Sizing up a nonpolar pocket beside a charged edge: a minibinder against a 2'-5' RNA ligase family protein

The surface this minibinder covers belongs to a 2'-5' RNA ligase family protein from Clostridiaceae. It is a patch of strands and loops with two characters: a greasy, partly aromatic region, and a more polar edge carrying both positive and negative charge. A good partner has to bury nonpolar side chains in the first and place charge sensibly along the second. Everything below, structures and outcomes alike, comes from computation; no effect described here has been tested at the bench.

Target sequence: MKRYCVIARFDEETDSLFSKWKDKAYSMQKNHYADKPWPPHMTIAAYEDIDEIVLCSWTMEYVKAKRQLPIQFNSLGVYTHGEALDTDVIYVNPCSSLSLVDFYYGFHEKLDEYCGTLGFEYSAKCGNPVFHSTLSICNKNDFNNVFDYLRDNFIATSGRIVALEVYEIPFRLINRFDLIND

Starting binder: MTKEDKIVAQLKKILEEEYLDSPEMANMFELESVKKGLEKAGFDVEKEFTDEEIEDAINRFFREYFEF

The two are predicted to dock like this:
């Protein structure tokens, strides 16, 4: 089956800052996983066994009349995998403002039936999202050094969500849909 | 080594050998392609795995190792 995700993209200044952090975190590691190819983003949804045209049509319809969304980043977080995986994920956590929550669940008013096990965590059915922007899929052996860098250089960031992008997983960009810049 | 660990090891090999932002890369993660890779690695796929187990492992791999 084909797999897709929808990601939110940030304004140029936020994107550049997060890219700088991601690039440094990547260069500090001896082994690399597939975390490098992604630009700075926040995942909104993931889907399986869905028509690509249907997904792009909904994403376009949802976005076309919406203004860019202010988003505040004020903390670092970690997905800890314990002994189950050889990585932990270091991310930036946005404030869960009412406008961000409304934007997120507004998108999930359709297509929630296609989330499957791939996208359940993002689904309205789950109803318990962890809003995040990944900085590093970090090897456990390099974790302390990478986290120390990110902690010491972290700055609270005021940004905007400027677009939604539809990708075929693992990494093929299908379309980008810009929010209104005014 | 769990069933999932065996499948995940094969999925990691796909990314290590070929990583492209193309339909061809996505096709390598289709169920039948992953089954062929497991057979090449020496597993008796029809005996050891169900289709659902393989699809669930692929989805978990993308959530956790690839972290979209």
């Amino acid at each position: 089956m084909k797999r897709y995700c929808v990601i939110a993209r940030f304004d140029e200044e936020t994107d550049s800052l997060f890219s700088k952090w991601k690039d440094k975190a990547y260069s500090m590691q001896k082994n690399h996983y597939a975390d490098k190819p992604w630009p700075p983003h926040m995942t909104i949804a993931a889907y399986e066994d869905i028509d690509e045209i249907v997904l792009c049509s909904w994403t376009m319809e949802y976005v076309k009349a919406k203004r860019q969304l202010p988003i505040q980043f004020n903390s670092l977080g970690v997905y800890t995998h314990g002994e189950a995986l050889d990585t932990d994920v270091i991310y930036v956590n946005p404030c869960s403002s009412l406008s961000l929550v409304d934007f997120y669940y507004g998108f999930h008013e359709k297509l929630d039936e296609y989330c499957g096990t791939l996208g359940f965590e993002y689904s309205a059915k789950c109803g318990n999202p962890v809003f995040h922007s990944t900085l590093s899929i970090c090897n456990k052996n390099d974790f302390n050094n990478v986290f120390d860098y990110l902690r010491d250089n972290f700055i609270a960031t005021s940004g905007r969500i400027v677009a939604l992008e539809v990708y075929e997983i693992p990494f093929r960009l299908i379309n980008r849909f810009d929010l209104i810049n005014d | 080594m769990t069933k999932e660990d065996k499948i995940v090891a094969q999925l990691k090999k796909i990314l290590e050998e070929e990583y492209l932002d193309s339909p061809e890369m996505a096709n390598m993660f289709e169920l039948e392609s992953v089954k062929k890779g497991l057979e090449k690695a020496g597993f008796d796929v029809e005996k050891e795995f169900t289709d659902e187990e393989i699809e669930d492992a692929i989805n978990r791999f993308f959530r956790e190792y690839f972290e979209f």

In the starting design, the binder's last helix and the tail after it do most of the work. Binder Phe68, in the tail, sits among target Cys5, Trp38, Thr43, Ala46, Leu118, Tyr122 and Ile169. One helical turn or so back, Phe62 covers target Arg3, Ile169 and Pro170, while Asn59 hydrogen-bonds to target Arg3, Glu48 and Thr117. Glu55 forms a salt bridge with target Arg3. The second helix adds lighter contacts around target Glu168, Pro170 and Arg172.

The first design combines F29Q + I58Q + Y65H + F68W. The set is disfavored by the calculation. Gln29 trades contact with target Pro170 for a hydrogen bond to the backbone of Ile169, and Gln58 adds one to Arg3. His65 moves from target Leu85 to Tyr33. Trp68 keeps Phe68's nonpolar neighbors but loses a backbone hydrogen bond to His41. Several second-helix contacts also disappear. One plausible reading is that the added polar groups don't repay the lost nonpolar contact, though the changes can't be separated.

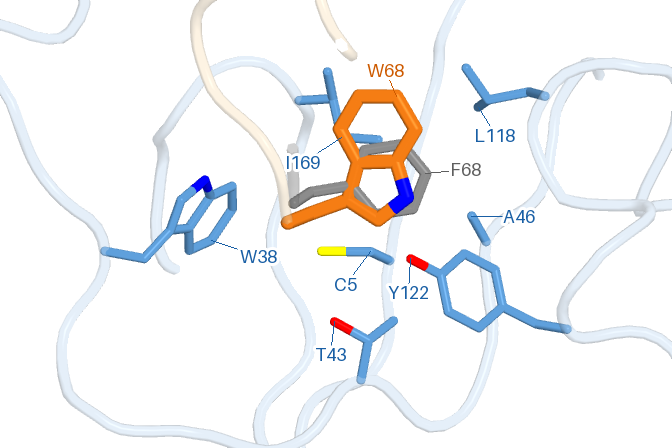
Close-up of F68W, with target residues Cys5, Trp38, Thr43, Ala46, Leu118, Tyr122 and Ile169; the old side chain is gray, the new one orange and the target's residues blue. The close-ups each come from a single predicted structure, whose polar contacts are dashed; the text counts only contacts that most of the models share.

Next come D21E + F29E + I58W, again on the starting design. This combination is strongly disfavored by the calculation, and the model no longer places the binder dependably, so there are no new contacts to read. Before the change, Asp21 touches target Phe171, Phe29 lies on Pro170 and Ile58 rests on Arg3. Putting a charge where Phe29 met a proline probably hurts, but the bulkier Trp58 could matter as much.

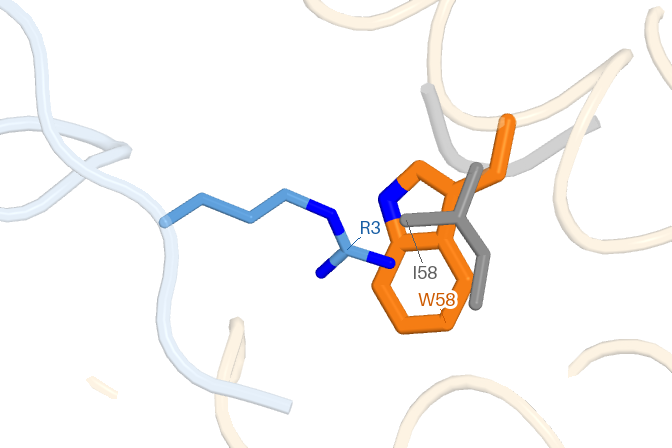
Close-up of I58W beside target residue Arg3.

A single change, A26L, follows. The calculation is neutral on it. Ala26, in the second helix, touches target Glu168; the larger Leu26 reaches Pro170 instead. Meanwhile the neighboring Pro23 and Met25 lose their contacts with target Arg172 and Pro170. The new nonpolar contact may simply offset those losses.

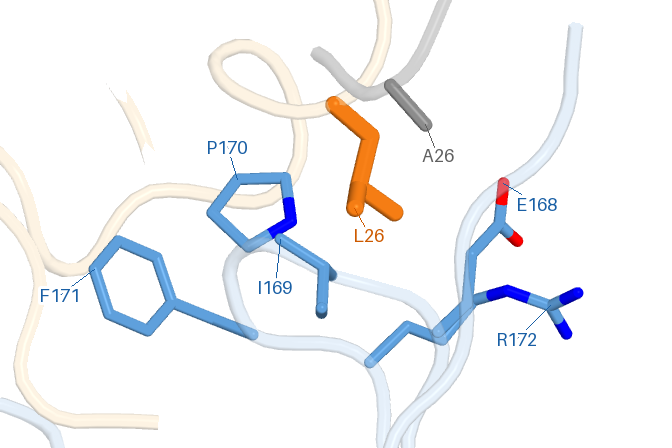
Close-up of A26L, with target residues Glu168, Ile169, Pro170, Phe171 and Arg172.

K12R + L15F + I58M is also neutral by the calculation. Arg12, in the first helix, gains a hydrogen bond to the backbone of target Leu85, where Lys12 had no steady contact. Phe15 finds no lasting partner, and Met58 stays on Arg3 just as Ile58 did. The binder shifts on the surface, gaining contacts near target Ala84 and Leu85 while the second helix loses its own, so gains and losses seem to balance.

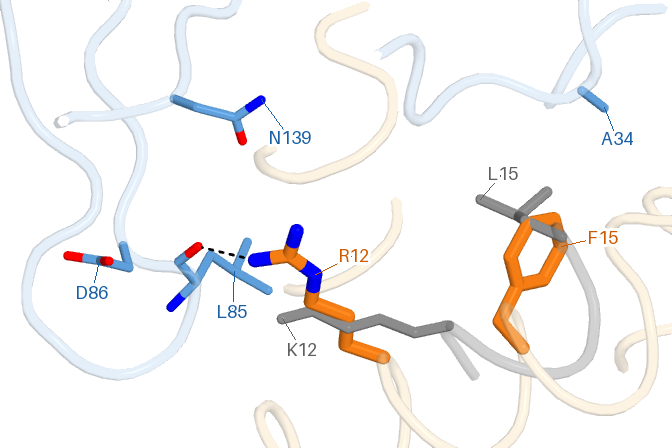
Close-up of K12R and L15F, with target residues Ala34, Leu85, Asp86 and Asn139.

With L15F + S33N + E67S, the calculation again sees no real difference. This time Phe15 settles on target Tyr33, while position 33 of the binder touches nothing steadily before or after. Ser67, in the tail, gives up Glu67's contact with target Val89, keeps Ile137 and gains a hydrogen bond to Thr134. Elsewhere, Phe66 loses its contact with Trp38. The contacts offer no clear winner among these effects.

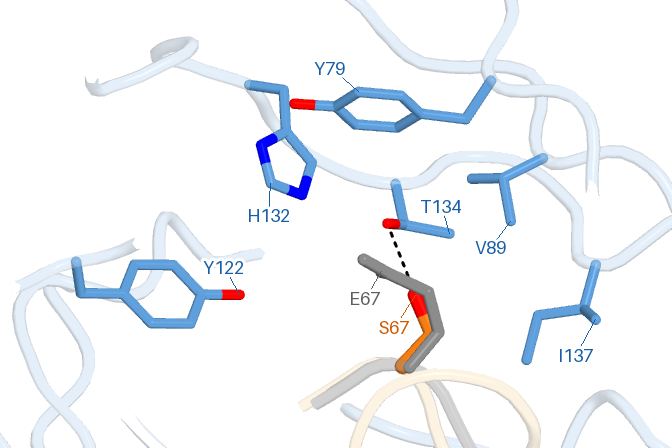
Close-up of E67S, with target residues Tyr79, Val89, Tyr122, His132, Thr134 and Ile137.

Then F66V is tried alone, near the end of the last helix. It is favored by the calculation and becomes the current lead. Phe66 lies against target Trp38 and Pro170; Val66 keeps both, adds Phe171 and makes a backbone hydrogen bond to Trp38. The likely lesson is one of size: this spot wants a nonpolar side chain, but a smaller one than phenylalanine appears to suit it better.

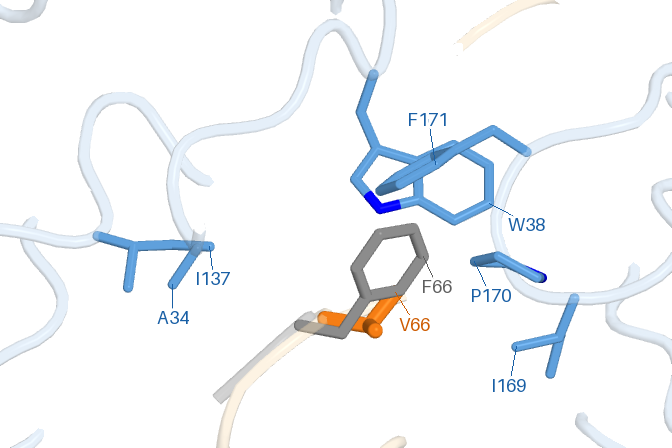
Close-up of F66V, with target residues Ala34, Trp38, Ile137, Ile169, Pro170 and Phe171.

Built on that lead, K12Y + L15I + V66K + E67M is disfavored by the calculation, and the lead stands. Lys66 leaves the nonpolar group of Trp38, Pro170 and Phe171 and turns toward target Tyr79 and Val89, with a salt bridge to Glu121. Met67 moves onto Ala34. Tyr12 and Ile15 both lose Val66-era contact with target Tyr33. The new salt bridge probably doesn't make up for the nonpolar contact given away, although the other changes may contribute.

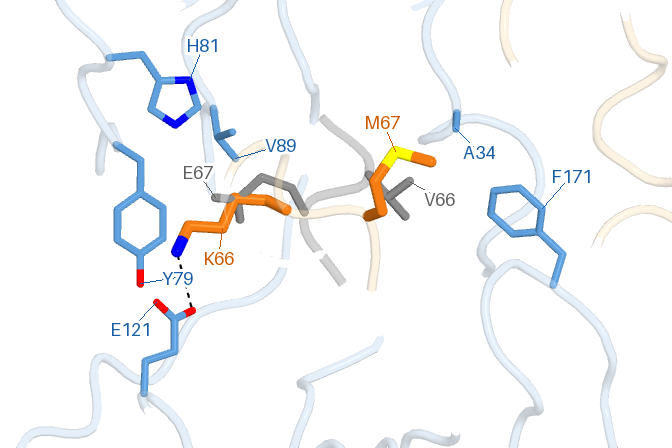
Close-up of V66K and E67M, with the old binder laid onto the new pose and target residues Ala34, Tyr79, His81, Val89, Glu121 and Phe171.

L20M + E30Y + F62M + F68E, also made on the lead, is strongly disfavored by the calculation. No dependable placement remains. In the lead, Leu20 touches target Phe171, Glu30 sits near the like-charged Glu168, Phe62 covers Arg3, Ile169 and Pro170, and Phe68 fills its mostly nonpolar pocket. A negative charge at position 68 is the most obvious suspect, since the pocket is lined largely by greasy and aromatic residues, but four changes at once leave that unproven.

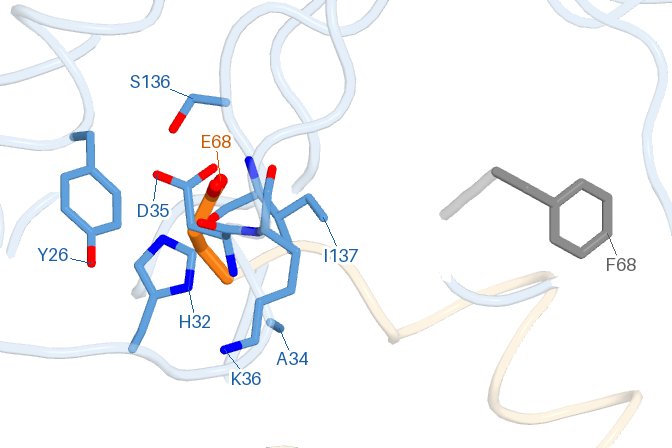
Close-up of F68E, with the variant laid onto the earlier design's pose and target residues Tyr26, His32, Ala34, Asp35, Lys36, Ser136 and Ile137.

In A26G + E30D + R63Y + F68L, the same pocket gets a smaller nonpolar side chain. The calculation disfavors the set. Leu68 holds on to target Leu118, Tyr122 and Ile169 but loses Cys5, Trp38 and Ala46. Tyr63 leaves Leu118 and Thr117 for Glu121 and Tyr122, Gly26 has only a faint contact with Glu168, and Glu55 loses its contacts with Met1. Leucine probably fills the pocket less completely than phenylalanine; how much that costs on its own can't be told.

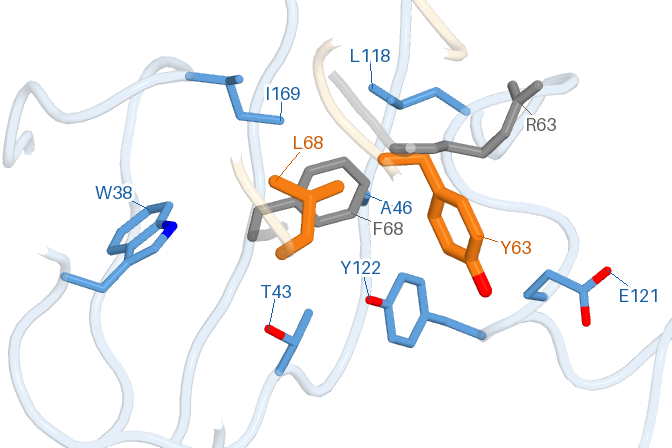
Close-up of F68L and R63Y, with target residues Trp38, Thr43, Ala46, Leu118, Glu121, Tyr122 and Ile169.

The next design carries L15Y + R63I + Y65F. It is favored by the calculation and replaces the current lead. Tyr15 moves from target Tyr33 to Ala34 and Phe171. Ile63 keeps Arg63's contact with Leu118 while giving up a hydrogen bond to the backbone of Thr117, and Phe65 keeps Tyr65's contacts with Tyr33 and Leu85. More nonpolar surface on the last helix may help here, but the three changes share the credit.

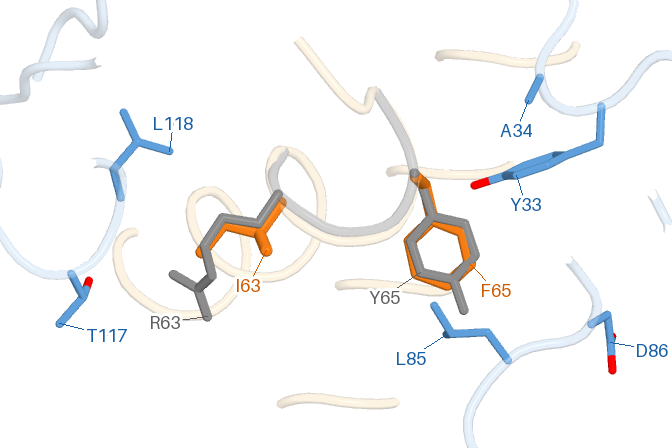
Close-up of Y65F and R63I, with target residues Tyr33, Ala34, Leu85, Asp86, Thr117 and Leu118.

On this new lead, M25A + N27G + E67S comes out neutral by the calculation. Ala25 loses Met25's contacts with target Pro170 and Phe171, but the binder's Tyr19 picks up both. Gly27 gives up a hydrogen bond to Arg172. Ser67 loses Val89, keeps Ile137 and gains a backbone hydrogen bond to Trp38. The contact that Tyr19 takes over may explain why so little changes overall.

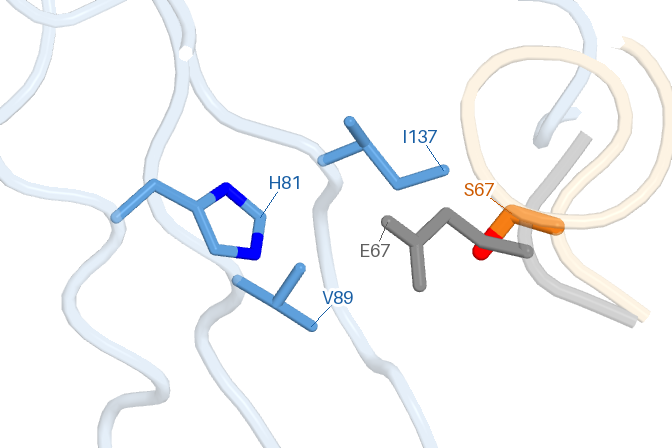
Close-up of E67S, with target residues His81, Val89 and Ile137.

E67S by itself is neutral too, as far as the calculation can tell. Ser67 stays on target Ile137 and lets go of Val89, and the contacts of Lys12 with Tyr33 and Phe65 with Leu85 also drop out. The glutamate at this position therefore seems dispensable.

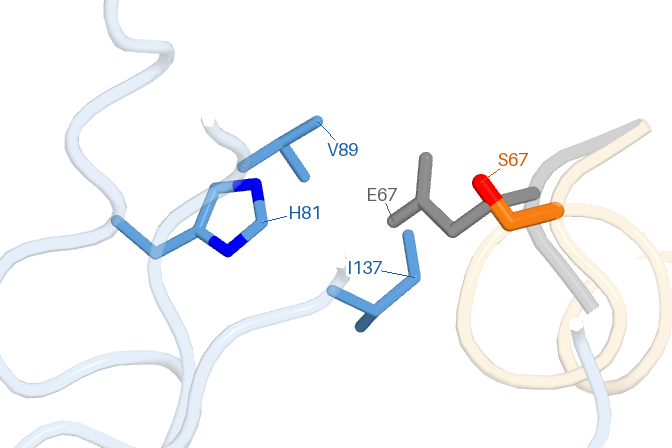
Close-up of E67S made alone, with target residues His81, Val89 and Ile137.

Y15E + E18R + Y19A + E67H is disfavored by the calculation, so the lead is kept. Glu15 still touches target Ala34 and hydrogen-bonds to its backbone, but loses Phe171. Positions 18 and 19 have no steady contact either way, and His67 keeps both of Glu67's partners. Replacing an aromatic ring with a charge beside Phe171 is a reasonable explanation, though not an isolated one.

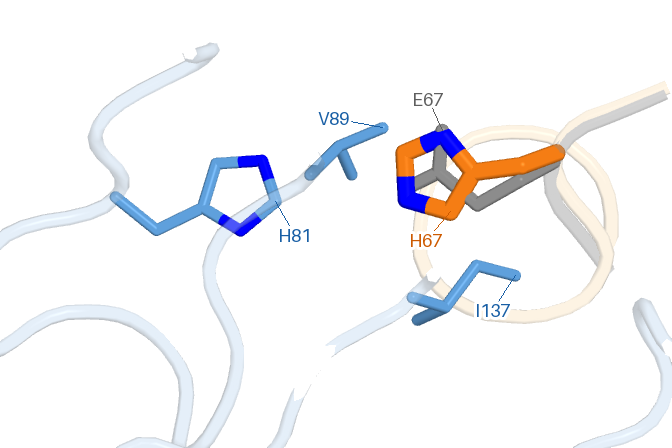
Close-up of E67H, with target residues His81, Val89 and Ile137.

E16D + E30D + F62Y brings a far heavier penalty: the set is strongly disfavored by the calculation. Tyr62 still meets target Arg3 and Ile169, and swaps Leu118 for Pro170. Asp16 and Asp30, each one carbon shorter than glutamate, lose their contacts with Tyr33 and Lys2. The whole binder shifts, and Tyr15, Met25 and Ala26 lose contacts. The added hydroxyl on residue 62 may be unwelcome among nonpolar neighbors, but the shorter acids could also be to blame.

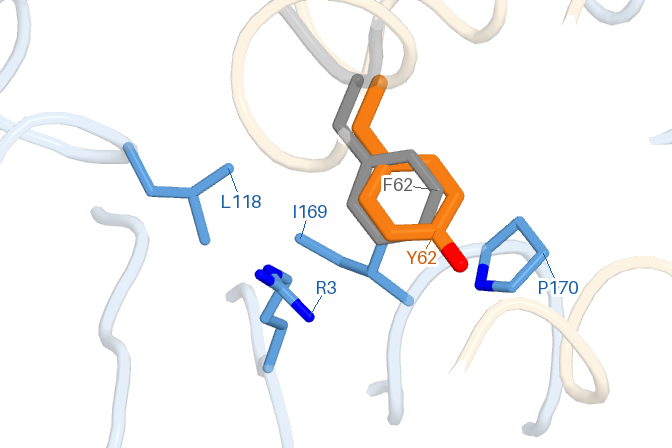
Close-up of F62Y, with target residues Arg3, Leu118, Ile169 and Pro170.

Another set, Y19F + E24N + E55F, is likewise strongly disfavored by the calculation, with no reliable placement left. Tyr19 has no steady contact in the lead and Glu24 only a slight one with target Arg172. Glu55 does much more: it forms a salt bridge with Arg3 and hydrogen-bonds to the backbone of Met1. Phenylalanine can't supply that negative charge, which is the likeliest reason for the collapse.

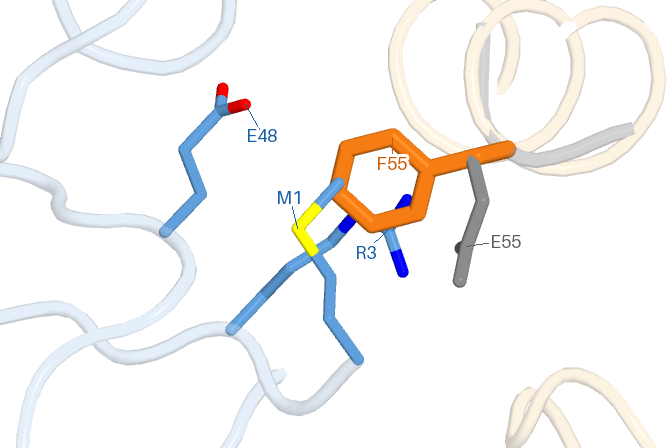
Close-up of E55F, with the variant laid onto the earlier design's pose and target residues Met1, Arg3 and Glu48.

S22L + N27G + M28K + E67G is favored by the calculation and becomes the current lead. Leu22, at the start of the second helix, now covers target Pro37 and Phe171, where Ser22 hardly reached Phe171. Gly27 gives up the hydrogen bond to Arg172, Lys28 touches nothing steadily, and Gly67 trades side-chain contacts for a backbone hydrogen bond to Trp38. The added nonpolar contact from Leu22 may well drive the gain, but no variant tests it alone.

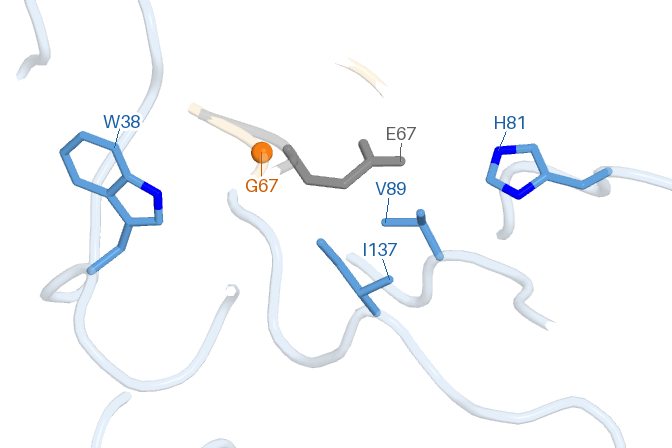
Close-up of E67G, with target residues Trp38, His81, Val89 and Ile137.

Last is I58V, a single change on that lead. The calculation is neutral, and the lead stays as it is. Val58 rests on target Arg3 just as Ile58 does, so trimming one carbon here appears to matter little.

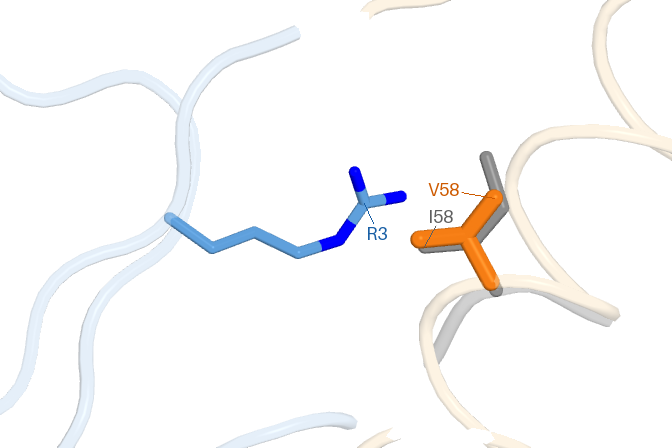
Close-up of I58V beside target residue Arg3.

The overall best is therefore the design carrying F66V, then L15Y + R63I + Y65F, then S22L + N27G + M28K + E67G. The calculation favors it by a large margin over the starting binder, and its modelled interface is confident.

Final binder: MTKEDKIVAQLKKIYEEEYLDLPEMAGKFELESVKKGLEKAGFDVEKEFTDEEIEDAINRFFIEFVGF

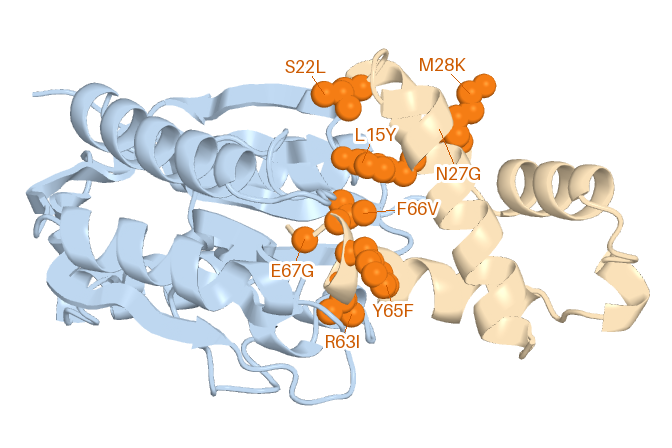
The whole final complex, with the target in pale blue, the binder in pale orange and the side chains that differ from the start as orange spheres.

What this target wants, as far as the predictions go, is a nonpolar core held in place by a few well-chosen polar contacts. The core rests on binder Phe68 and Phe62. At 68, the pocket around target Trp38, Leu118, Tyr122 and Ile169 is best served by phenylalanine: designs with tryptophan, leucine or glutamate there all fare worse, though always alongside other changes. At 62, phenylalanine is also the safe choice, since the sets containing methionine or tyrosine do very badly.

Position 66 gives the clearest lesson, because F66V is tested alone: a modest nonpolar side chain is favored against Trp38 and Phe171, and the set that puts lysine there is disfavored. Nonpolar residues at 63 and 65, and at 22 facing Pro37 and Phe171, appear in favored designs, as does tyrosine at 15, but each shares its credit.

On the polar edge, the predictions favor keeping Glu55, which pairs with target Arg3 and holds Met1, and keeping Asn59, which bonds to Arg3, Glu48 and Thr117 and is never varied. Some positions are forgiving. Isoleucine and valine are interchangeable at 58, alanine and leucine perform alike at 26, and serine can replace glutamate at 67, where glycine also sits in the final design. What to avoid, on this evidence, is placing charge in the nonpolar pocket, giving up Glu55, or altering the two core phenylalanines without testing each change alone.